# Mutations at the interface of a minibinder and YerC/YecD

The starting design was a 74-residue, three-helix minibinder set against a largely helical surface of the bacterial TrpR-like protein YerC/YecD. All structures were modelled, and all effects on binding were computed from them rather than measured.

Target sequence: MSQVSNYPVNKDIFYEIRDEFLWVLADLRNADDVKAFYSDFFTKTERIMFAKRLAIAFMIRQGMKYDDIRRVLHVSTSTISAVAAWMEKGGDGVKRVIDRLSAEHKMLQFWKKVRREVVEYFINPRMTHETR

Starting design: DSFFTEEFLQRMLKEKSPEIVDIIFFMMFTFLFMLLEALKNSENPDEEIIENLEEDLETLNKHRSRVAKIIESQ

In silico complex, binder last:
Amino acid sequence: MSQVSNYPVNKDIFYEIRDEFLWVLADLRNADDVKAFYSDFFTKTERIMFAKRLAIAFMIRQGMKYDDIRRVLHVSTSTISAVAAWMEKGGDGVKRVIDRLSAEHKMLQFWKKVRREVVEYFINPRMTHETR
Amino acid sequence: DSFFTEEFLQRMLKEKSPEIVDIIFFMMFTFLFMLLEALKNSENPDEEIIENLEEDLETLNKHRSRVAKIIESQ
């Protein structure tokens, strides 16, 4: 009946595994290393989930209401709340990184699509605020 | 034993541009935050591990603020 943690092992092994992952990140040297790590380490499903978290964070930064973000991205309110908590805990540093990534990668189809949704929301708010 | 010592920060800044350090620390923050949230939502959360993770996140955020100031000063 293992109901204490994610591991049936002791705390020393938990911290050792955690620290190995932190060292993998610490060894990344440049943007190419970061791209390779992201592509190699995460599954397709995980990459989609991470991309949705970034889109949520960006939409919060742009002032979209949570209910409208929920409808546009087809995510739960609990998912939006988790992203908001992540941004709050991470402070201005998290917000700055999100702004930099969205600007530097604006030609990627993902960021083009996300920015288009934000633009449409603010240009035509009645079209995105259906009677519900 | 804390991972985010002053020596660790200075080594990162010596070996990498502040912009790369900022991204790496963002990734570390996101990883630790997700790990903390997973532990908090487990059936029987280990409070000592949670407390240690929260302390690490606080220290990491102080380091991230210092890196941000370096970037802004350039």
């Amino acid at each position: 009946m293992s109901q204490v943690s994610n591991y049936p092992v002791n705390k020393d092994i938990f911290y050792e595994i955690r620290d190995e992952f932190l060292w993998v990140l610490a060894d990344l040297r440049n943007a190419d290393d970061v791209k390779a790590f992201y592509s190699d380490f995460f599954t397709k499903t995980e990459r989609i989930m991470f991309a949705k978290r970034l889109a949520i964070a960006f939409m919060i930064r742009q002032g979209m209401k949570y209910d409208d973000i929920r409808r546009v991205l087809h995510v739960s309110t609990s998912t939006i709340s988790a992203v908001a908590a992540w941004m709050e805990k991470g402070g201005d540093g998290v917000k700055r990184v999100i702004d930099r990534l969205s600007a530097e990668h604006k030609m990627l189809q993902f960021w083009k699509k996300v920015r288009r949704e934000v633009v449409e929301y603010f240009i035509n708010p009645r079209m995105t605020h259906e009677t519900r | 034993d804390s991972f985010f010592t002053e020596e660790f920060l200075q080594r990162m800044l010596k070996e990498k541009s502040p912009e790369i350090v900022d991204i790496i620390f963002f990734m570390m923050f996101t990883f630790l935050f997700m790990l903390l949230e997973a532990l908090k939502n487990s059936e029987n959360p280990d409070e000592e591990i949670i407390e240690n993770l929260e302390e690490d996140l606080e220290t990491l955020n102080k380091h991230r603020s210092r890196v941000a100031k370096i970037i802004e000063s350039q």

Helix 2 of the binder formed the centre of the interface. Its Met27, Met28 and Phe31 covered a hydrophobic patch around target Leu22 and Leu25, while Phe26, Phe29, Thr30 and Phe33 surrounded target Trp86, and Asp22 paired with target Arg100. Helix 1 rested on target Trp23 and Ala26, and helix 3 formed salt bridges with target Lys11 and Arg18.

Each trial was built on and compared with the baseline, the best design up to that point. Residues belong to the binder unless marked as the target's.

## 1. Thr30Asp and Phe33Tyr

The binder carrying Thr30Asp and Phe33Tyr was predicted to outperform the starting design. Asp30 kept the threonine's hydrogen bond to target Trp86 and added a salt bridge to target Arg53. Tyr33 stayed against target Trp86 and Lys89 and hydrogen-bonded to the tryptophan's backbone. Either new polar contact may have helped, and both mutations entered the baseline.

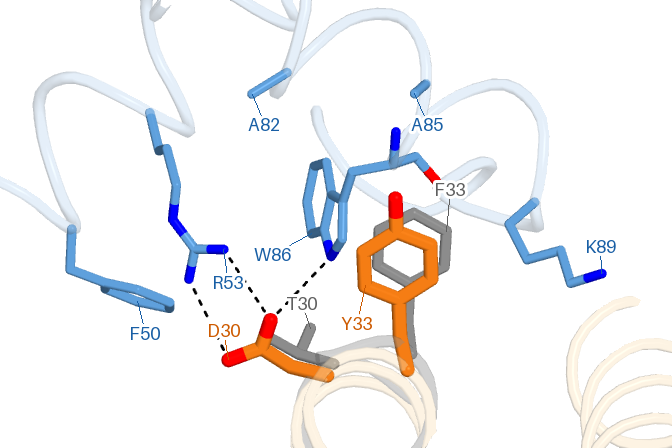
Thr30Asp and Phe33Tyr, with old side chains in gray, new ones in orange, and target residues including Arg53, Trp86 and Lys89 in blue. These views use one predicted model apiece and draw its polar contacts as dashes; only those that persist from model to model count as bonds in the text.

## 2. Asp22Ala and Phe26Leu

As a result of Asp22Ala and Phe26Leu, much predicted affinity was lost. In the baseline, Asp22 paired with target Arg96 and Arg100, and Phe26 lay among target Phe50, Trp86, Val94 and Val97. The variant could not be placed reliably, leaving the effects of the lost charge and the smaller side chain unresolved.

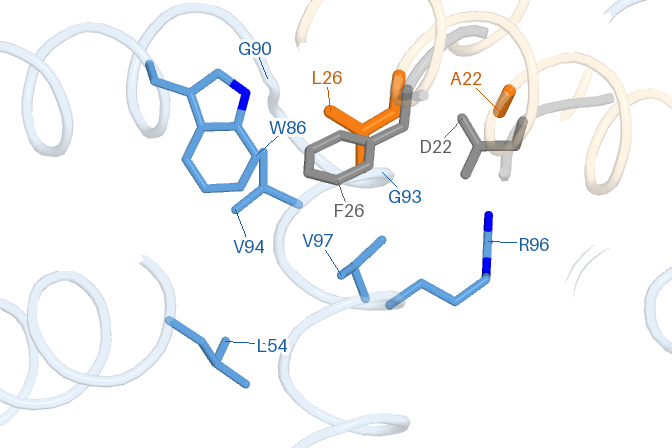
Asp22Ala and Phe26Leu with target Trp86, Val94, Arg96 and Val97.

## 3. Met12Gln and Asp22Ala

Incorporating Met12Gln and Asp22Ala was predicted to reduce affinity sharply. Gln12 added a hydrogen bond to the backbone of target Ala26, but Ala22 gave up the arginine salt bridges, and Asp30 lost its hydrogen bond to target Trp86. Asp22Ala, shared with trial 2, was the likelier cause.

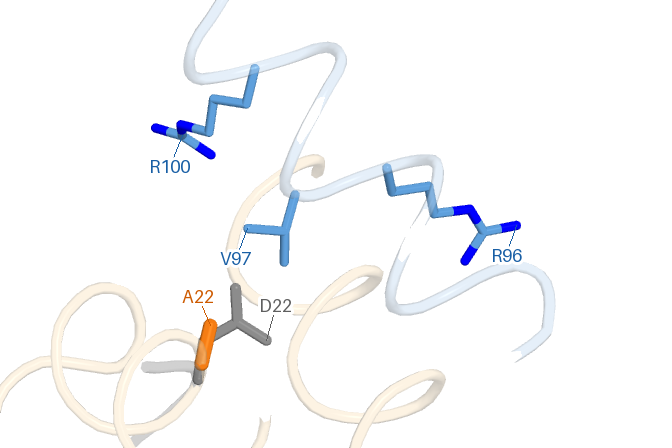
Asp22Ala with target Arg96, Val97 and Arg100.

## 4. Asp22Ala and Met34Gln

The binder carrying Asp22Ala and Met34Gln fell far below the baseline in predicted binding. Ala22 touched target Val97, and Gln34 reached target Arg53, which Met34 had not. Three large losses sharing Asp22Ala suggested that the target's arginines favored an acidic partner here, although the mutation was never tested alone.

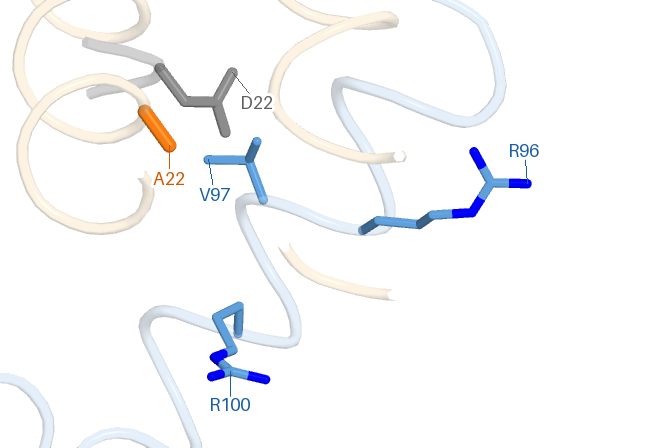
Asp22Ala beside target Val97, Arg96 and Arg100.

## 5. Lys16Arg and Phe31Ile

With Lys16Arg and Phe31Ile, computed affinity was lost. Arg16 added a hydrogen bond to the backbone of target Leu28 but brought its positive charge near target Arg29. Phe31 had rested on target Arg18, Phe21 and Leu22, whereas Ile31 only grazed target Leu25. Repulsion, poorer packing or both may have been responsible.

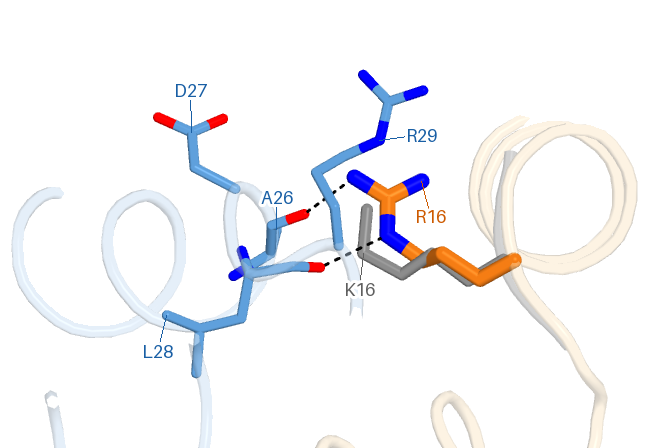
Lys16Arg with target Ala26, Asp27, Leu28 and Arg29.

## 6. Asn61Gly and Lys69Asp

Incorporating Asn61Gly and Lys69Asp reduced predicted affinity. Gly61 lost the asparagine's hydrogen bond to the backbone of target Lys89. Asp69, at a previously unengaged position, took over from Asp22 as the partner of target Arg96. Glycine's flexibility may also have destabilized helix 3.

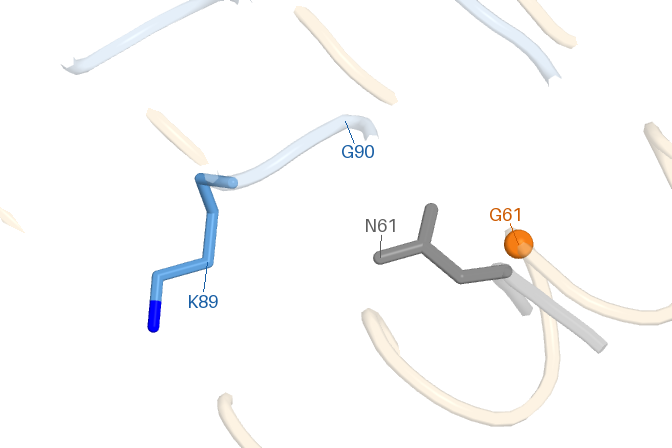
Asn61Gly with target Lys89 and Gly90.

## 7. Ile23Tyr, Asn52Phe, Ala68Gln and Ile71Gln

The binder carrying Ile23Tyr, Asn52Phe, Ala68Gln and Ile71Gln was predicted to underperform the baseline by a wide margin. Position 23 shifted from target Val34 to Leu101, and Phe52 replaced a hydrogen bond to target Tyr15 with packing. Gln68 and Gln71 hydrogen-bonded to target Arg96 and Arg100, respectively, but Asp22 parted from target Arg96 and Phe26 from target Val97. The added bulk may have disturbed the seating of helix 2.

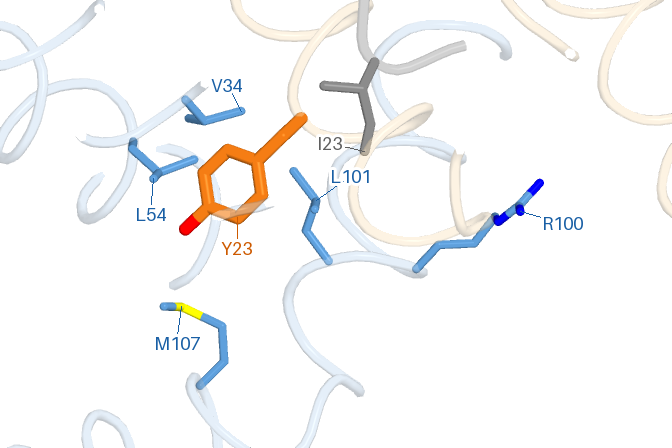
Ile23Tyr with target Val34, Leu54, Arg100 and Leu101.

## 8. Ile23Gln and Asp30Lys

As a result of Ile23Gln and Asp30Lys, predicted affinity dropped steeply, and no dependable binding arrangement emerged. Ile23 had contacted target Val34, and Asp30 had paired with target Arg53. Reversing the charge beside that arginine was plausibly unfavorable, as was placing a polar amide against the valine.

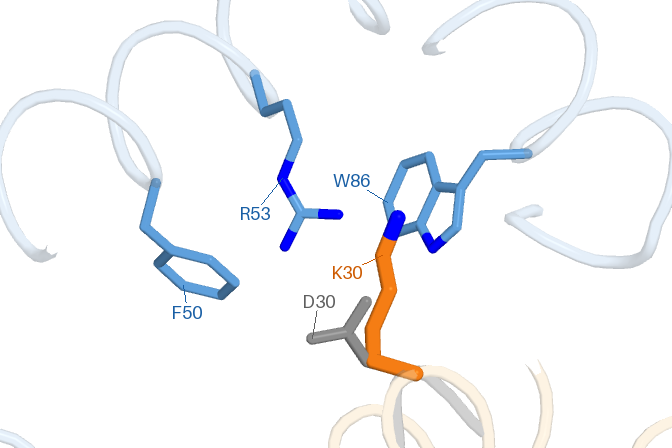
Asp30Lys laid onto the baseline's pose, with target Phe50, Arg53 and Trp86.

## 9. Phe8Tyr, Asp30Tyr, Asp46Glu and Ile71Gln

Incorporating Phe8Tyr, Asp30Tyr, Asp46Glu and Ile71Gln greatly reduced modelled affinity. Tyr30 lay against target Phe50 and Trp86 but offered target Arg53 a hydrogen bond instead of a salt bridge. Tyr8 added a hydrogen bond to the backbone of target Ala26, while positions 46 and 71 remained peripheral. Packing around target Leu22, Trp23 and Ala26 also thinned, which may have compounded the loss of charge pairing.

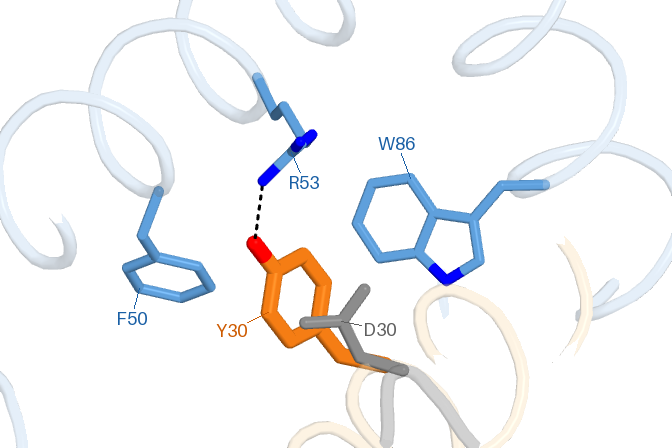
Asp30Tyr with target Phe50, Arg53 and Trp86.

## 10. Lys16Leu, Phe26Tyr, Asp30Leu and Glu48Asp

The binder carrying Lys16Leu, Phe26Tyr, Asp30Leu and Glu48Asp was predicted to bind far more weakly than the baseline, and its placement was uncertain. Leucine side chains could reproduce neither the Lys16 hydrogen bond to target Ala26 nor the Asp30 salt bridge. Tyr26 added a hydroxyl at a hydrophobic site, and Asp48 shortened the partner of target Lys11. Any of these could have contributed.

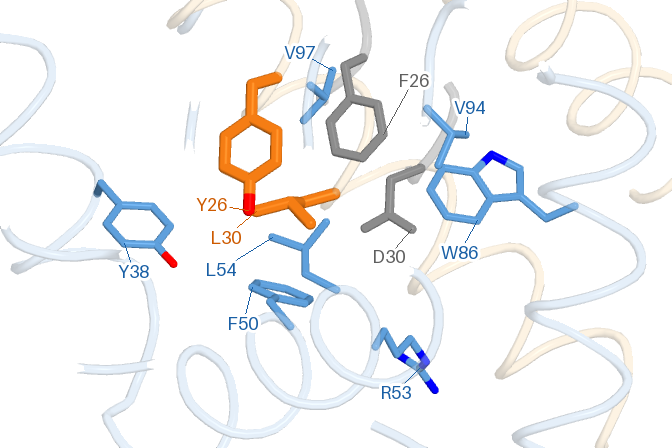
Phe26Tyr and Asp30Leu with target Phe50, Arg53, Trp86 and Val97.

## 11. Ile23Val, Met27Glu, Asp30Glu and Asn52Tyr

With Ile23Val, Met27Glu, Asp30Glu and Asn52Tyr, much computed affinity was lost, and the new contacts could not be established. Met27 had sat against target Leu25, Leu28 and Phe37, where burying a charge would probably be costly. The other mutations altered the partners of target Val34, Arg53 and Tyr15, so no single cause was isolated.

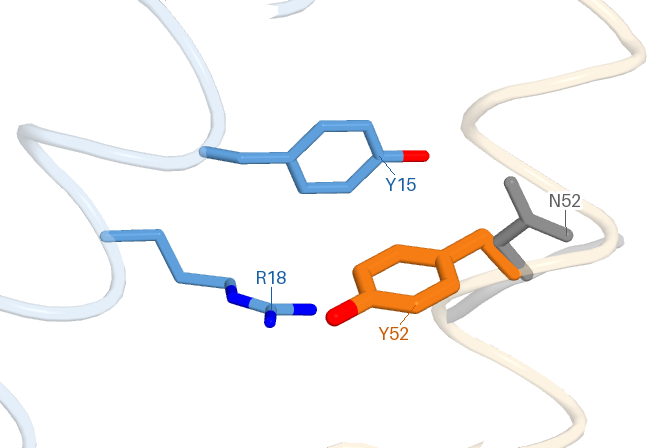
Asn52Tyr laid onto the baseline's pose, with target Tyr15 and Arg18.

## 12. Met12Tyr and Leu36Glu

Incorporating Met12Tyr and Leu36Glu was predicted to weaken binding greatly. Tyr12 stayed on target Ala26 and gained a hydrogen bond to its backbone, while Glu36, like the leucine, only brushed target Lys89. These contacts did not explain the loss.

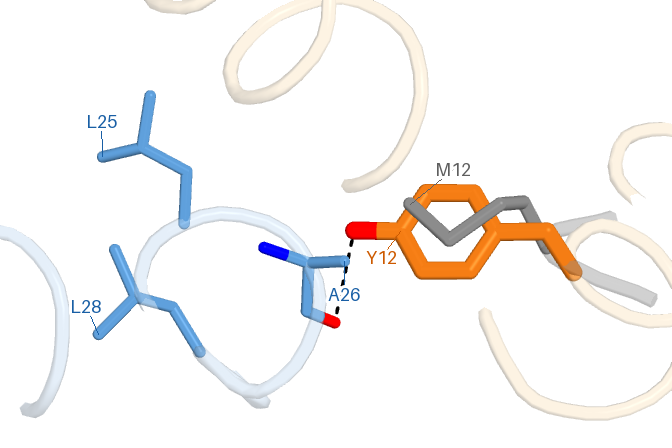
Met12Tyr with target Leu25, Ala26 and Leu28.

## 13. Phe29Tyr, Tyr33Ser, Asn61Pro and Ala68Leu

The binder carrying Phe29Tyr, Tyr33Ser, Asn61Pro and Ala68Leu trailed far behind the baseline in predicted binding. Tyr29 hydrogen-bonded to the backbone of target Ala82, but Ser33 no longer covered target Trp86 and Lys89, and Leu68 made no lasting contact. Pro61 touched target Trp86 and Lys89, though proline tends to distort helices. Asp22 also separated from target Arg100, suggesting a wider disturbance.

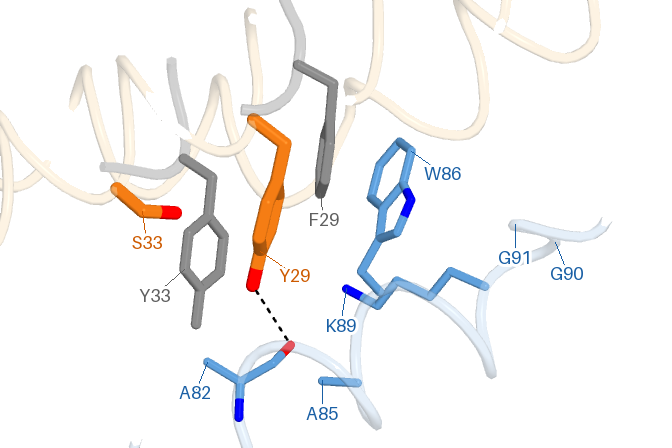
Phe29Tyr and Tyr33Ser with target Ala82, Trp86 and Lys89.

## 14. Phe26Arg, Phe31Thr, Glu43Asp and Leu53Ile

As a result of Phe26Arg, Phe31Thr, Glu43Asp and Leu53Ile, predicted affinity fell sharply, with no reliable model of the complex. Phe26 and Phe31 had occupied the hydrophobic patches around target Trp86 and Leu22, whereas Glu43 and Leu53 had scarcely met the target. Replacing the rings with charged or polar groups was the likelier cause.

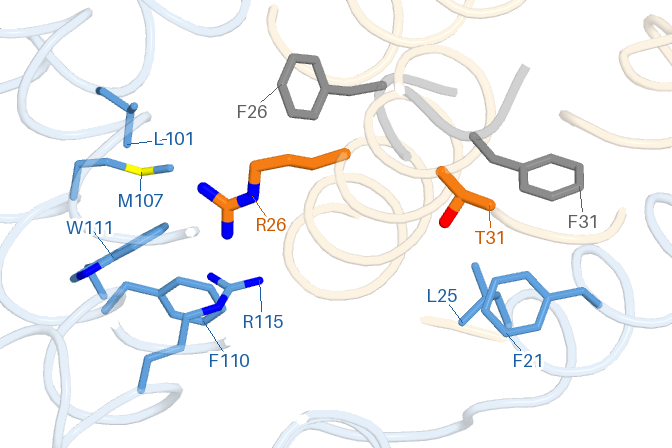
Phe26Arg and Phe31Thr with target Phe21, Leu25, Leu101 and Phe110.

## 15. Phe3Met and Glu43Arg

Incorporating Phe3Met and Glu43Arg left predicted affinity about the same. Met3 retained contact with target Leu22 and Trp23, though not with target Asp19, and Arg43 lost only a glancing contact with target Met1. These loop positions appeared tolerant, and the design from trial 1 remained the baseline.

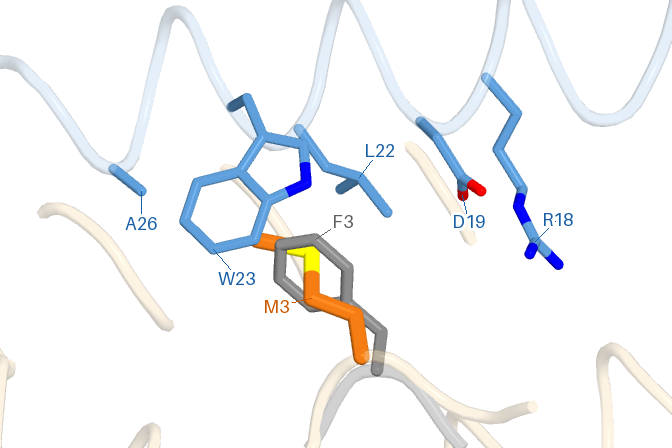
Phe3Met with target Asp19, Leu22 and Trp23.

## 16. Arg64Met and Lys69Asp

The binder carrying Arg64Met and Lys69Asp was predicted to outperform the baseline, and both mutations were kept. Met64 exchanged a hydrogen bond to the backbone of target Gly90 for packing against target Gly93 and Val94. Asp69 again replaced Asp22 at target Arg96. Since Lys69Asp had accompanied a loss in trial 6, either the nonpolar fit of Met64 helped or Gly61 had masked a benefit. The Asn61 hydrogen bond disappeared here too, so it was apparently dispensable.

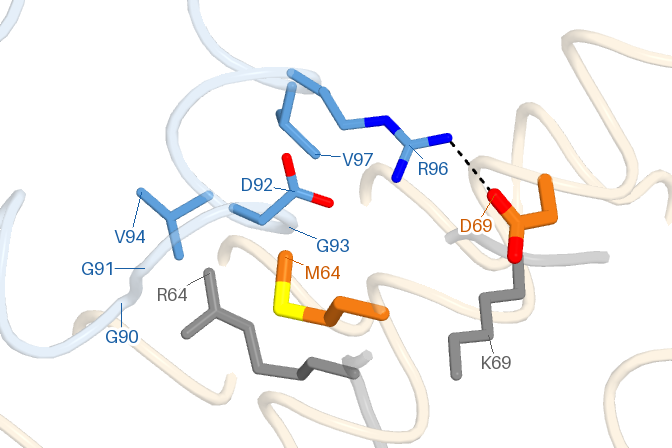
Arg64Met and Lys69Asp with target Gly90, Gly93, Val94 and Arg96.

## 17. Asp22Glu and Tyr33Phe

With Asp22Glu and Tyr33Phe, predicted affinity was neither appreciably gained nor lost, and the baseline stood. Glu22 preserved the salt bridge to target Arg100, and Phe33 preserved the packing against target Trp86 and Lys89. The charge and the ring seemed to matter more than the acid's length or the hydroxyl, whose hydrogen bond was already absent in this baseline.

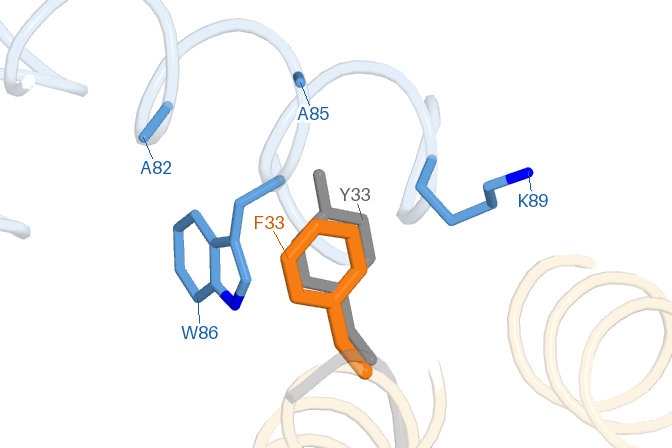
Tyr33Phe with target Ala85, Trp86 and Lys89.

## 18. Met12Gln, Phe26Leu, Asn52Ser and Ser73Ala

Incorporating Met12Gln, Phe26Leu, Asn52Ser and Ser73Ala boosted predicted affinity, and all four were carried forward. Gln12 added a hydrogen bond to the backbone of target Ala26. Leu26 covered less of the target than the ring had, but still met target Trp86, Val94 and Val97. Ser52 touched target Tyr15 without the former hydrogen bond, and position 73 stayed off the interface. No single mutation could be credited, but the result further implicated Asp22Ala in trials 2 and 3.

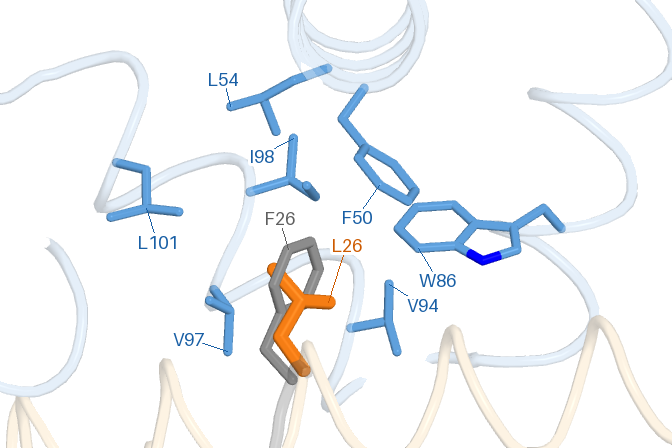
Phe26Leu with target Leu54, Trp86, Val94, Val97 and Ile98.

## 19. Phe4Trp and Asp56Trp

The binder carrying Phe4Trp and Asp56Trp was predicted to underperform the baseline. Trp4 met target Leu22 more loosely than Phe4 had, and Trp56 traded a salt bridge with target Arg18 for packing against target Arg18 and Leu22. The larger rings apparently did not compensate for the contacts they displaced.

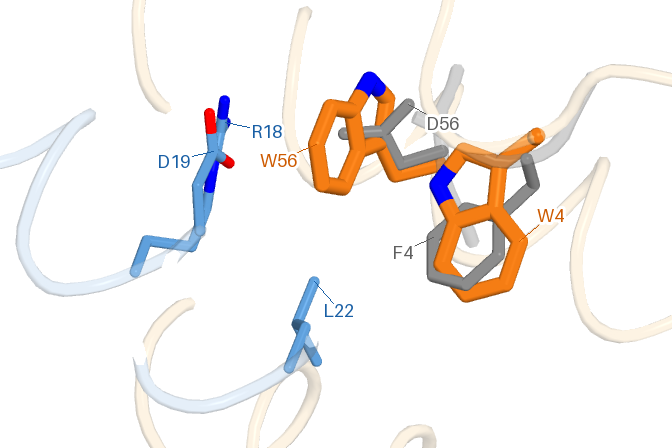
Phe4Trp and Asp56Trp with target Arg18, Asp19 and Leu22.

## The final design

The best design came from trial 18. It carried Met12Gln, Phe26Leu, Thr30Asp, Phe33Tyr, Asn52Ser, Arg64Met, Lys69Asp and Ser73Ala, and was predicted to bind far better than the starting design, through a confidently modelled interface.

Final sequence: DSFFTEEFLQRQLKEKSPEIVDIIFLMMFDFLYMLLEALKNSENPDEEIIESLEEDLETLNKHMSRVADIIEAQ

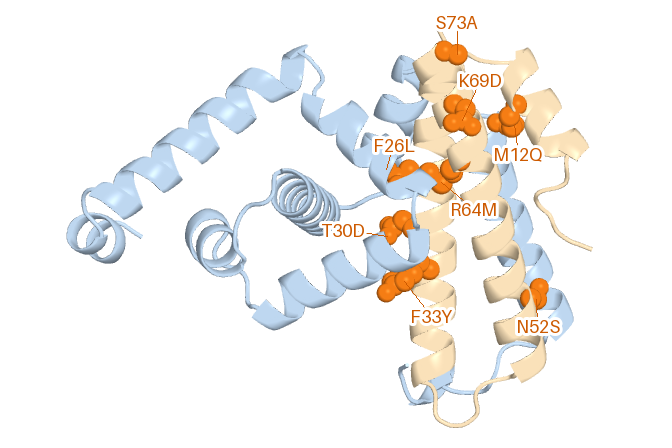
The final complex, with the target in pale blue, the binder in pale orange and side chains that differ from the start as orange spheres.

## What the target favored in a binder

The predictions favored a hydrophobic face on helix 2: Met27 and Phe31 against the patch around target Leu22 and Leu25, leucine or phenylalanine at position 26, and aromatic rings at 29 and 33 beside target Trp86. They also favored acids facing the target's arginines, chiefly aspartate or glutamate at 22 for target Arg100 and aspartate at 30 for target Arg53. Helix 3 extended this pattern, with Met64 on target Val94, Asp56 at target Arg18 and Asp69 at target Arg96.

Because every trial combined mutations, these preferences remained inferences. On that basis, the changes to avoid were removing the acids at 22, 30 or 56, putting charged or polar groups at 26, 27 or 31, losing the rings at 31 or 33, and placing glycine or proline at 61. Extra hydrogen bonds at the rim did not rescue predicted binding when the central packing and salt bridges were disrupted.